The target was a YdhG-like domain-containing protein from the Terrabacteria group.

Target sequence: MEVDDYISSYPGEIQEILQEVRRRIHEAVPGAGEKTSYRIPTFTLDGKYFVYMAAWKKHLSVYPVPAGMEQELAPYLAAKGTLRFMFDKPIPYELIAEVAKRLAGNRR

Starting nanobody, numbered sequentially along its chain: QVQLVESGGGLVRTGGSLRLSCAASGSDDLFLIFKWYRQAPGLQREWIATIEINAPTKYASSVEGRFTGSRENEETVYLYLNNLEPEDTAVYYCEVRLQESGKTYWGQGTQVTVSS

Every structure and binding outcome described here came from computation rather than experiment.

The first mutant, Asp28→Phe/Ile53→Tyr/Glu100→Met, was a better predicted binder than the starting nanobody and became the reference. In CDR2, Ile53 had rested against the target's Ile40 and Trp56. Tyrosine kept both contacts, extended to target Tyr6, Arg39 and Ala54, and formed hydrogen bonds with target Tyr6, Tyr10 and the backbone of Ala55. Binder Phe28 lay against target Lys80, as the aspartate had, while binder Met100 found no lasting partner. Tyr53 looked like the main contributor, although the three mutations were not separated here.

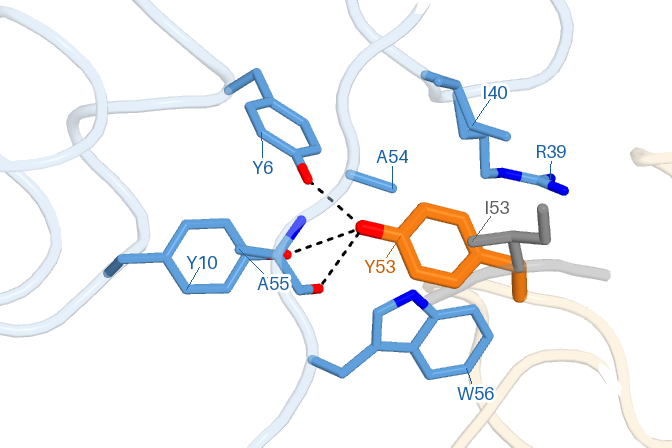
Ile53→Tyr is shown with the old side chain in gray, the new one in orange, and target Tyr6, Tyr10, Arg39, Ile40, Ala54, Ala55 and Trp56 in blue. These views use one predicted model apiece and draw its polar contacts as dashes; the text follows the consensus of the predictions, so the two can differ.

Gly26→Ala/Phe28→Arg/Ala55→Gly made the modelled interaction much weaker. Binder Arg28 lost the contact that phenylalanine had made with target Lys80, possibly because the two positive charges repelled each other. Binder Gly55, lacking alanine's methyl group, only grazed target Arg39, while position 26 stayed at the fringe of the interface. The damage could not be assigned to any one mutation.

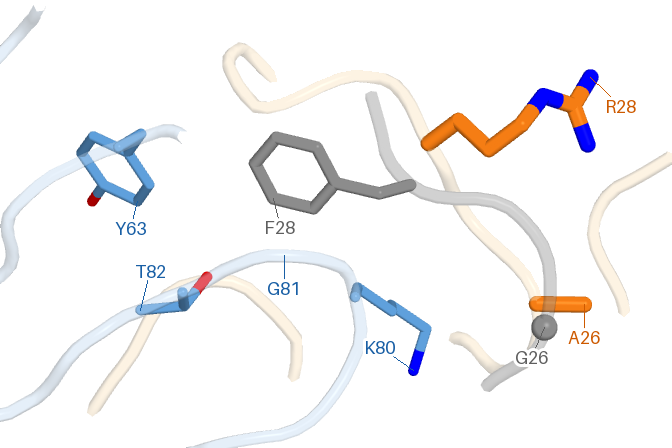
Phe28→Arg and Gly26→Ala are shown with target Tyr63, Lys80, Gly81 and Thr82.

Phe28→Asp/Tyr53→Phe underperformed the reference in silico. The restored Asp28 still met target Lys80, and binder Phe53 still placed a ring against target Ile40, Ala54 and Trp56. Without the hydroxyl, however, the hydrogen bonds to target Tyr6, Tyr10 and the Ala55 backbone disappeared. Binder Leu30 and Phe31 also came away from target Ile40. This suggested that an aromatic ring supplied only part of what the site favored, though the change at position 28 may have contributed.

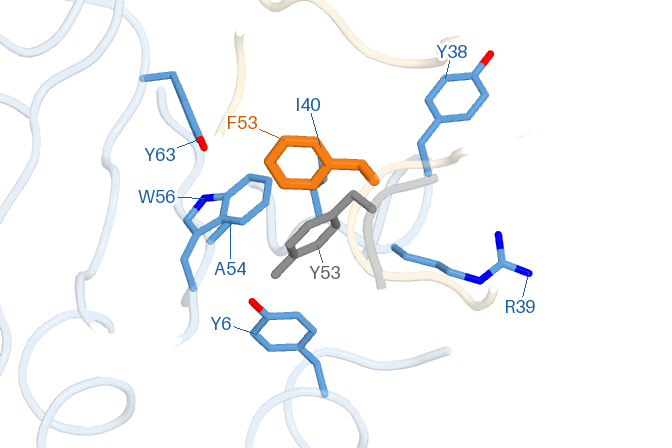
Tyr53→Phe is shown among target Tyr6, Ile40, Ala54, Trp56 and Tyr63.

Asn54→Gly, made alone, brought a predicted gain and was carried forward into the reference. The asparagine had leaned on target Arg39, which glycine hardly reached. Meanwhile, binder Phe31 exchanged its contact with target Tyr52 for one with Tyr63. Direct contacts at position 54 therefore did not explain the gain. Glycine may have relieved crowding or allowed a more comfortable backbone turn beside binder Tyr53.

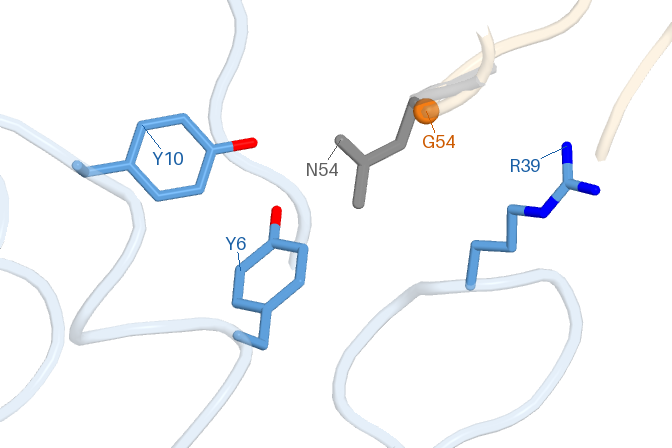
Asn54→Gly is shown near target Tyr6, Tyr10 and Arg39.

With Glu52→Ser, the modelled interaction got weaker. Binder Glu52 had formed a salt bridge with target Arg39, whereas the short, neutral serine had no persistent contact with the target. Binder Phe28 settled against target Lys80, but that did not make up the difference. As this was a single mutation, losing the charge pair was the most likely cause.

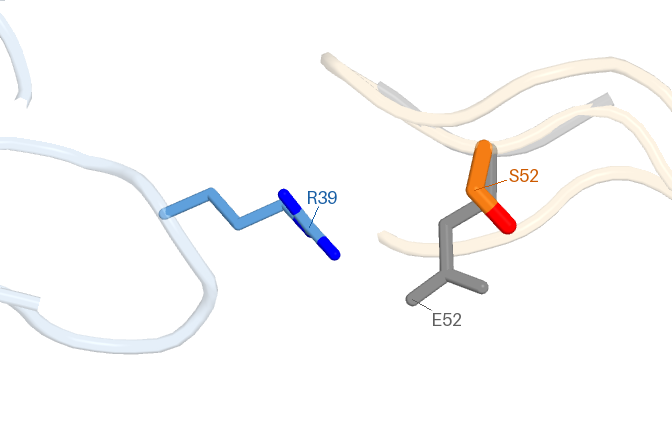
Glu52→Ser is shown beside target Arg39.

Phe31→Tyr/Thr57→Pro/Thr104→Asn gave a poorer predicted binder. In CDR1, Phe31 had nestled against target Ile40 and Tyr63, and tyrosine held neither contact. Binder Met100 also lost the contact it had in the reference with target Tyr38. Binder positions 57 and 104 had no regular target partner before or after. Suspicion thus fell on the added hydroxyl, which is costly to bury without a hydrogen bond, although effects of the other mutations on the nanobody's shape remained possible.

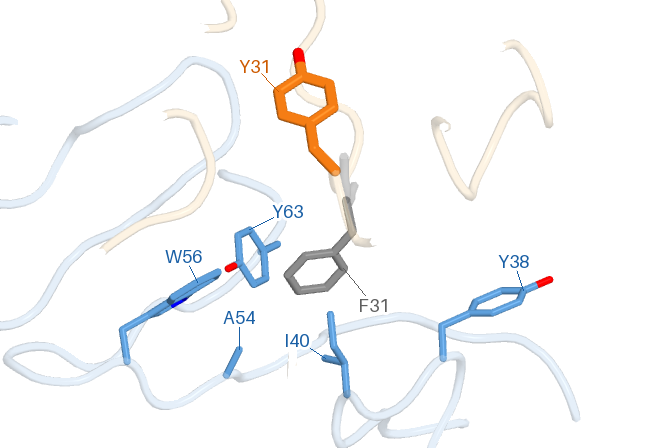
Phe31→Tyr is shown with target Tyr38, Ile40, Ala54, Trp56 and Tyr63.

Leu30→Met/Phe31→Tyr was expected to be a weaker binder than the reference. Met30 retained leucine's contacts with target Tyr52 and Tyr63 but not with Tyr38. Binder Tyr31 again failed to engage, and binder Met100 again left target Tyr38. Seeing the same pattern alongside a different companion mutation strengthened the case against tyrosine at position 31, while saying little about the methionine itself.

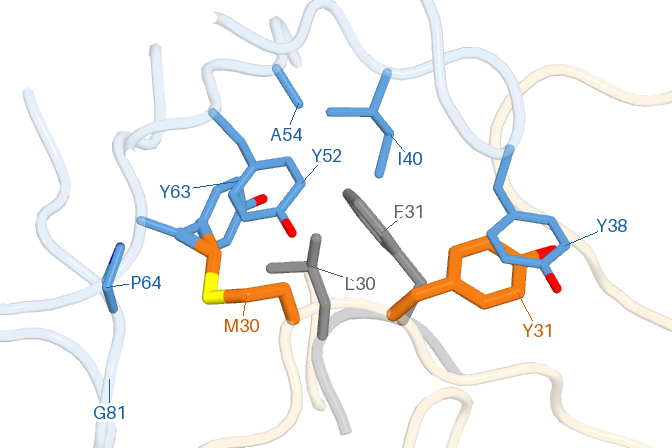
Leu30→Met and Phe31→Tyr are shown with target Tyr38, Ile40, Tyr52 and Tyr63.

A large predicted loss followed Phe31→Trp/Glu52→Pro. The nanobody could no longer be placed reliably on the target, so no new contacts could be read. The mutant replaced both the phenyl ring lying against target Ile40 and Tyr63 and the acid paired with target Arg39. Tryptophan may have been too bulky, and proline may have distorted CDR2 as well as removing its charge at that position.

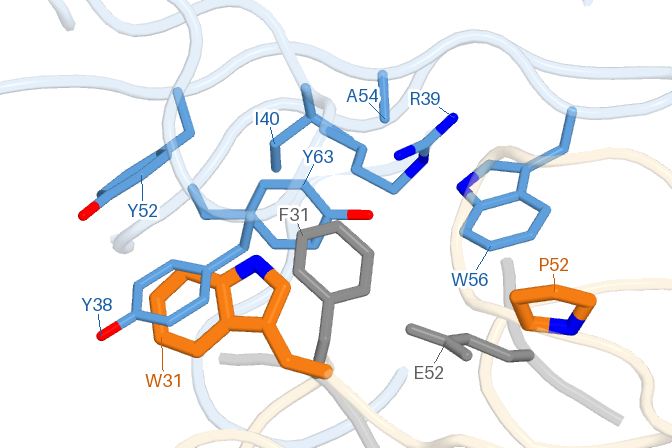
Phe31→Trp and Glu52→Pro are shown with target Tyr38, Arg39, Ile40 and Tyr63.

The single mutant Glu52→Leu underperformed in silico. Leucine is closer to glutamate in size than serine is, yet it only brushed target Arg39 and could not form the salt bridge. Binder Phe31 also shifted from target Tyr63 to Tyr52. Since neither a small polar residue nor a larger hydrophobic one had substituted well, the negative charge appeared to be what mattered.

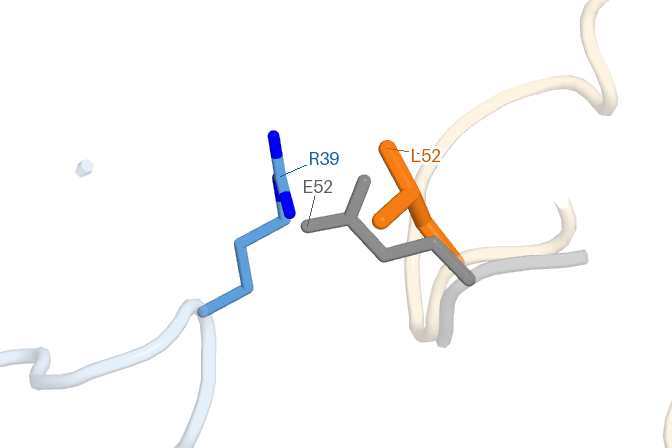
Glu52→Leu is shown next to target Arg39.

Ser27→Phe/Phe28→Tyr/Met100→Phe weakened the modelled interaction. Binder Phe27 remained marginal, Tyr28 made fuller contact with target Lys80, and Phe100 met target Tyr38 as methionine had. In the binder's framework, Glu75 lost its salt bridge to target Arg84, while Glu72 gained one to target Lys57. With contacts both gained and lost, no clear cause emerged.

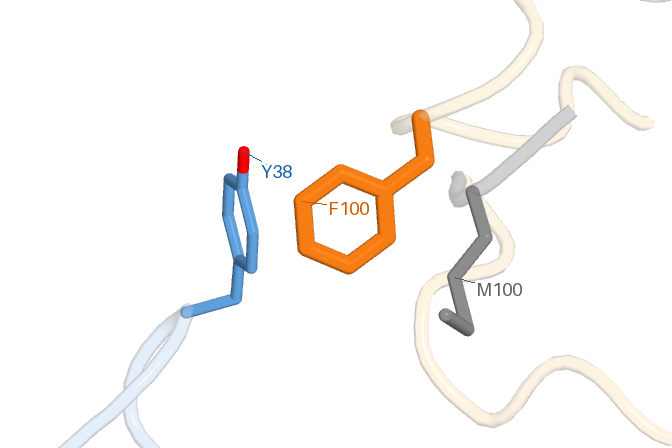
Met100→Phe is shown beside target Tyr38.

Leu30→Ile/Gly54→Thr produced a far poorer predicted binder. Leu30 had spanned target Tyr38, Tyr52 and Tyr63, but isoleucine reached only Tyr63. Binder Thr54 gained a contact with target Tyr6 and a hydrogen bond to the backbone of target Arg39, while its neighbor Tyr53 lost contact with that arginine. Both new side chains branch close to the backbone, which may have strained the loops more than the added contacts could repay.

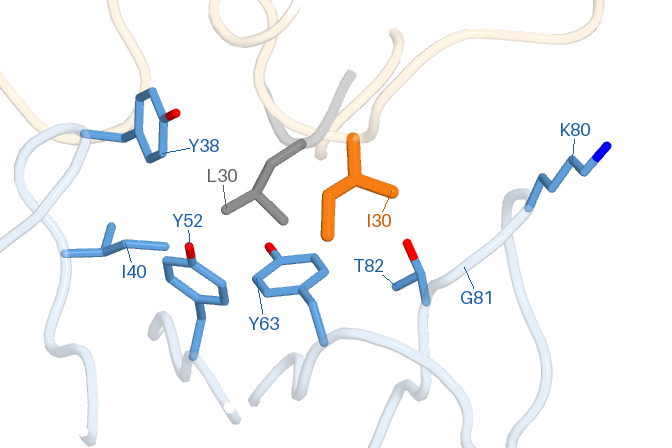
Leu30→Ile is shown among target Tyr38, Ile40, Tyr52, Tyr63 and Lys80.

Gly26→Asn/Gly54→Leu/Ala55→His resulted in a predicted loss. Binder Asn26 made no sustained contact, but Leu54 reached target Tyr6, and His55 lay against target Arg39 and hydrogen-bonded to it. At the same time, binder Tyr53 lost Arg39 and binder Phe31 lost target Tyr63. As with threonine, a side chain at position 54 coincided with a poorer fit for Tyr53, hinting that bulk in this turn competed with existing contacts.

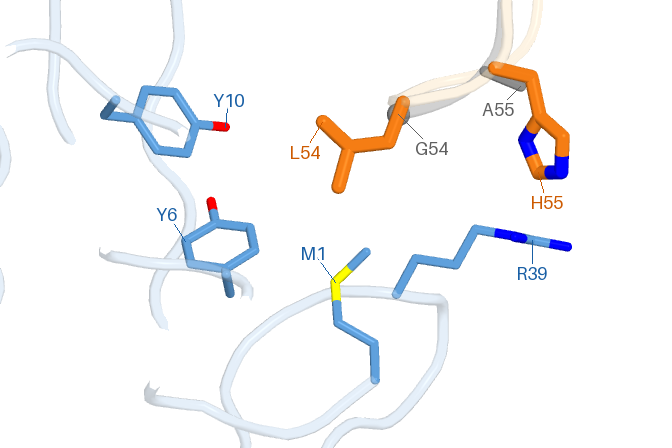
Gly54→Leu and Ala55→His are shown with target Met1, Tyr6, Tyr10 and Arg39.

The reversion Tyr53→Ile was expected to be a much weaker binder, and no dependable model of its complex emerged. Isoleucine offered neither the broad ring that had touched target Tyr6, Arg39, Ile40 and Trp56 nor a hydroxyl for hydrogen bonding. Although the starting nanobody had carried isoleucine here, this lone mutation showed how heavily the reference's predicted binding depended on tyrosine.

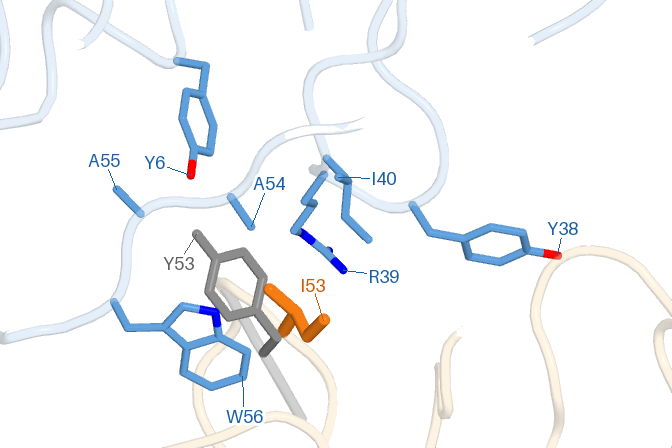
Tyr53→Ile is shown among target Tyr6, Arg39, Ile40, Ala55 and Trp56.

Phe28→Leu/Glu52→Asp/Tyr53→Asp underperformed by a wide margin in silico. Its position on the target was too uncertain for contacts to be assigned. Binder Phe28 had only skimmed target Ala79 and Lys80, so the CDR2 mutations were the likelier cause. Asp52 kept the charge but shortened the reach toward target Arg39, and Asp53 put a small acid where a ring had covered target Ile40 and Trp56.

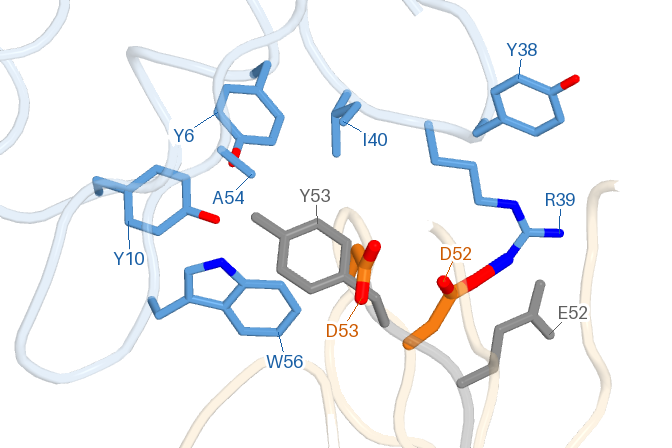
Tyr53→Asp and Glu52→Asp are shown with target Tyr6, Tyr10, Arg39, Ile40 and Trp56.

With Ser27→Thr/Leu30→Met, the modelled interaction got stronger, and this mutant became the reference. Thr27, like serine, scarcely reached target Lys80. Met30 kept target Tyr63 but gave up Tyr38 and Tyr52, while binder Phe31 picked up the contact with Tyr52. The flexible, unbranched methionine may have let that ring settle better, though the contacts did not clearly explain the gain and neither mutation was tested alone. The result also pointed to Tyr31 as the liability in the earlier Leu30→Met/Phe31→Tyr mutant.

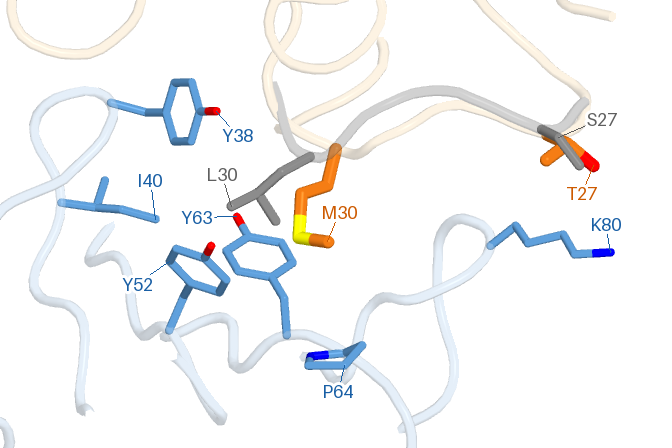
Leu30→Met and Ser27→Thr are shown with target Tyr38, Tyr52, Tyr63 and Lys80.

Ala55→Pro caused a large predicted loss. The binder's alanine had made only glancing contact with target Arg39, and proline gained a backbone hydrogen bond to it. However, binder Tyr53 lost its hydrogen bonds to target Tyr6 and Tyr10, came away from Tyr6 altogether and touched target Tyr63 instead. The rigid proline probably reshaped the turn and redirected the tyrosine two residues away.

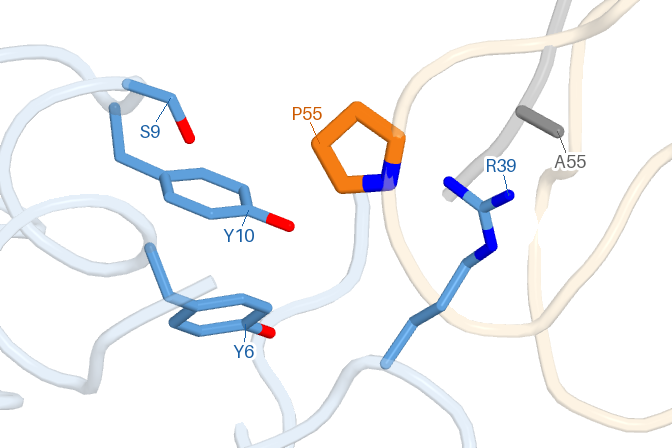
Ala55→Pro is shown near target Tyr6, Ser9, Tyr10 and Arg39.

The best design overall therefore carried Ser27→Thr/Asp28→Phe/Leu30→Met/Ile53→Tyr/Asn54→Gly/Glu100→Met. It was a far better predicted binder than the starting nanobody, and its interface was modelled with confidence.

Final sequence: QVQLVESGGGLVRTGGSLRLSCAASGTFDMFLIFKWYRQAPGLQREWIATIEYGAPTKYASSVEGRFTGSRENEETVYLYLNNLEPEDTAVYYCEVRLQMSGKTYWGQGTQVTVSS

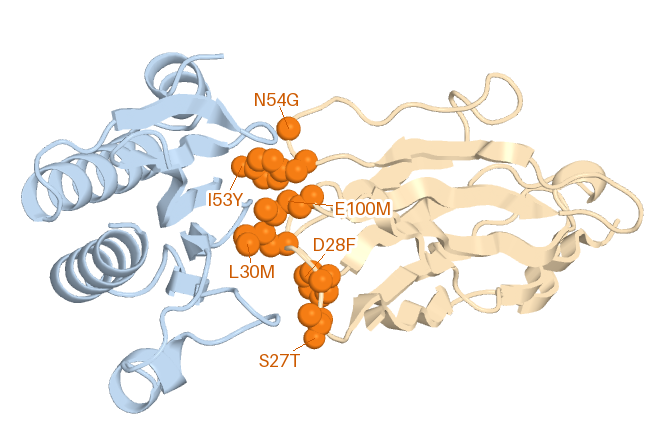
The whole final complex is shown with the target in pale blue, the binder in pale orange and the side chains that differ from the start as orange spheres.

Above all, the predictions favored tyrosine at binder position 53, with its ring against target Tyr6, Arg39, Ile40 and Trp56 and with hydrogen bonds to target Tyr6, Tyr10 and the Ala55 backbone. Around it they favored Glu52, paired with target Arg39, and a compact Gly54 and Ala55 in the binder's turn. In CDR1 they preferred nonpolar side chains, with Phe31 against target Tyr38, Ile40 and Tyr52, and Met30, introduced together with Thr27, against target Tyr63.

The binder's framework also carried part of the modelled interface. Arg71 lay against target Trp56, Glu74 hydrogen-bonded to target Trp56, Ser61 and Tyr63, and both Glu74 and Glu75 formed salt bridges with target Arg84. These positions were never mutated, so their importance was inferred from contacts alone. Binder Phe28 met target Ala79, and binder Gln99 and Met100 met target Tyr38, but their individual contributions were not established.

The predictions argued most directly against replacing binder Tyr53, removing the charge at position 52 or placing proline at 55. On the less direct evidence of combined mutations, they also disfavored tyrosine or tryptophan at 31 and larger residues at 54. New contacts from the CDR2 turn brought no predicted gain when they came at the expense of those made by Tyr53.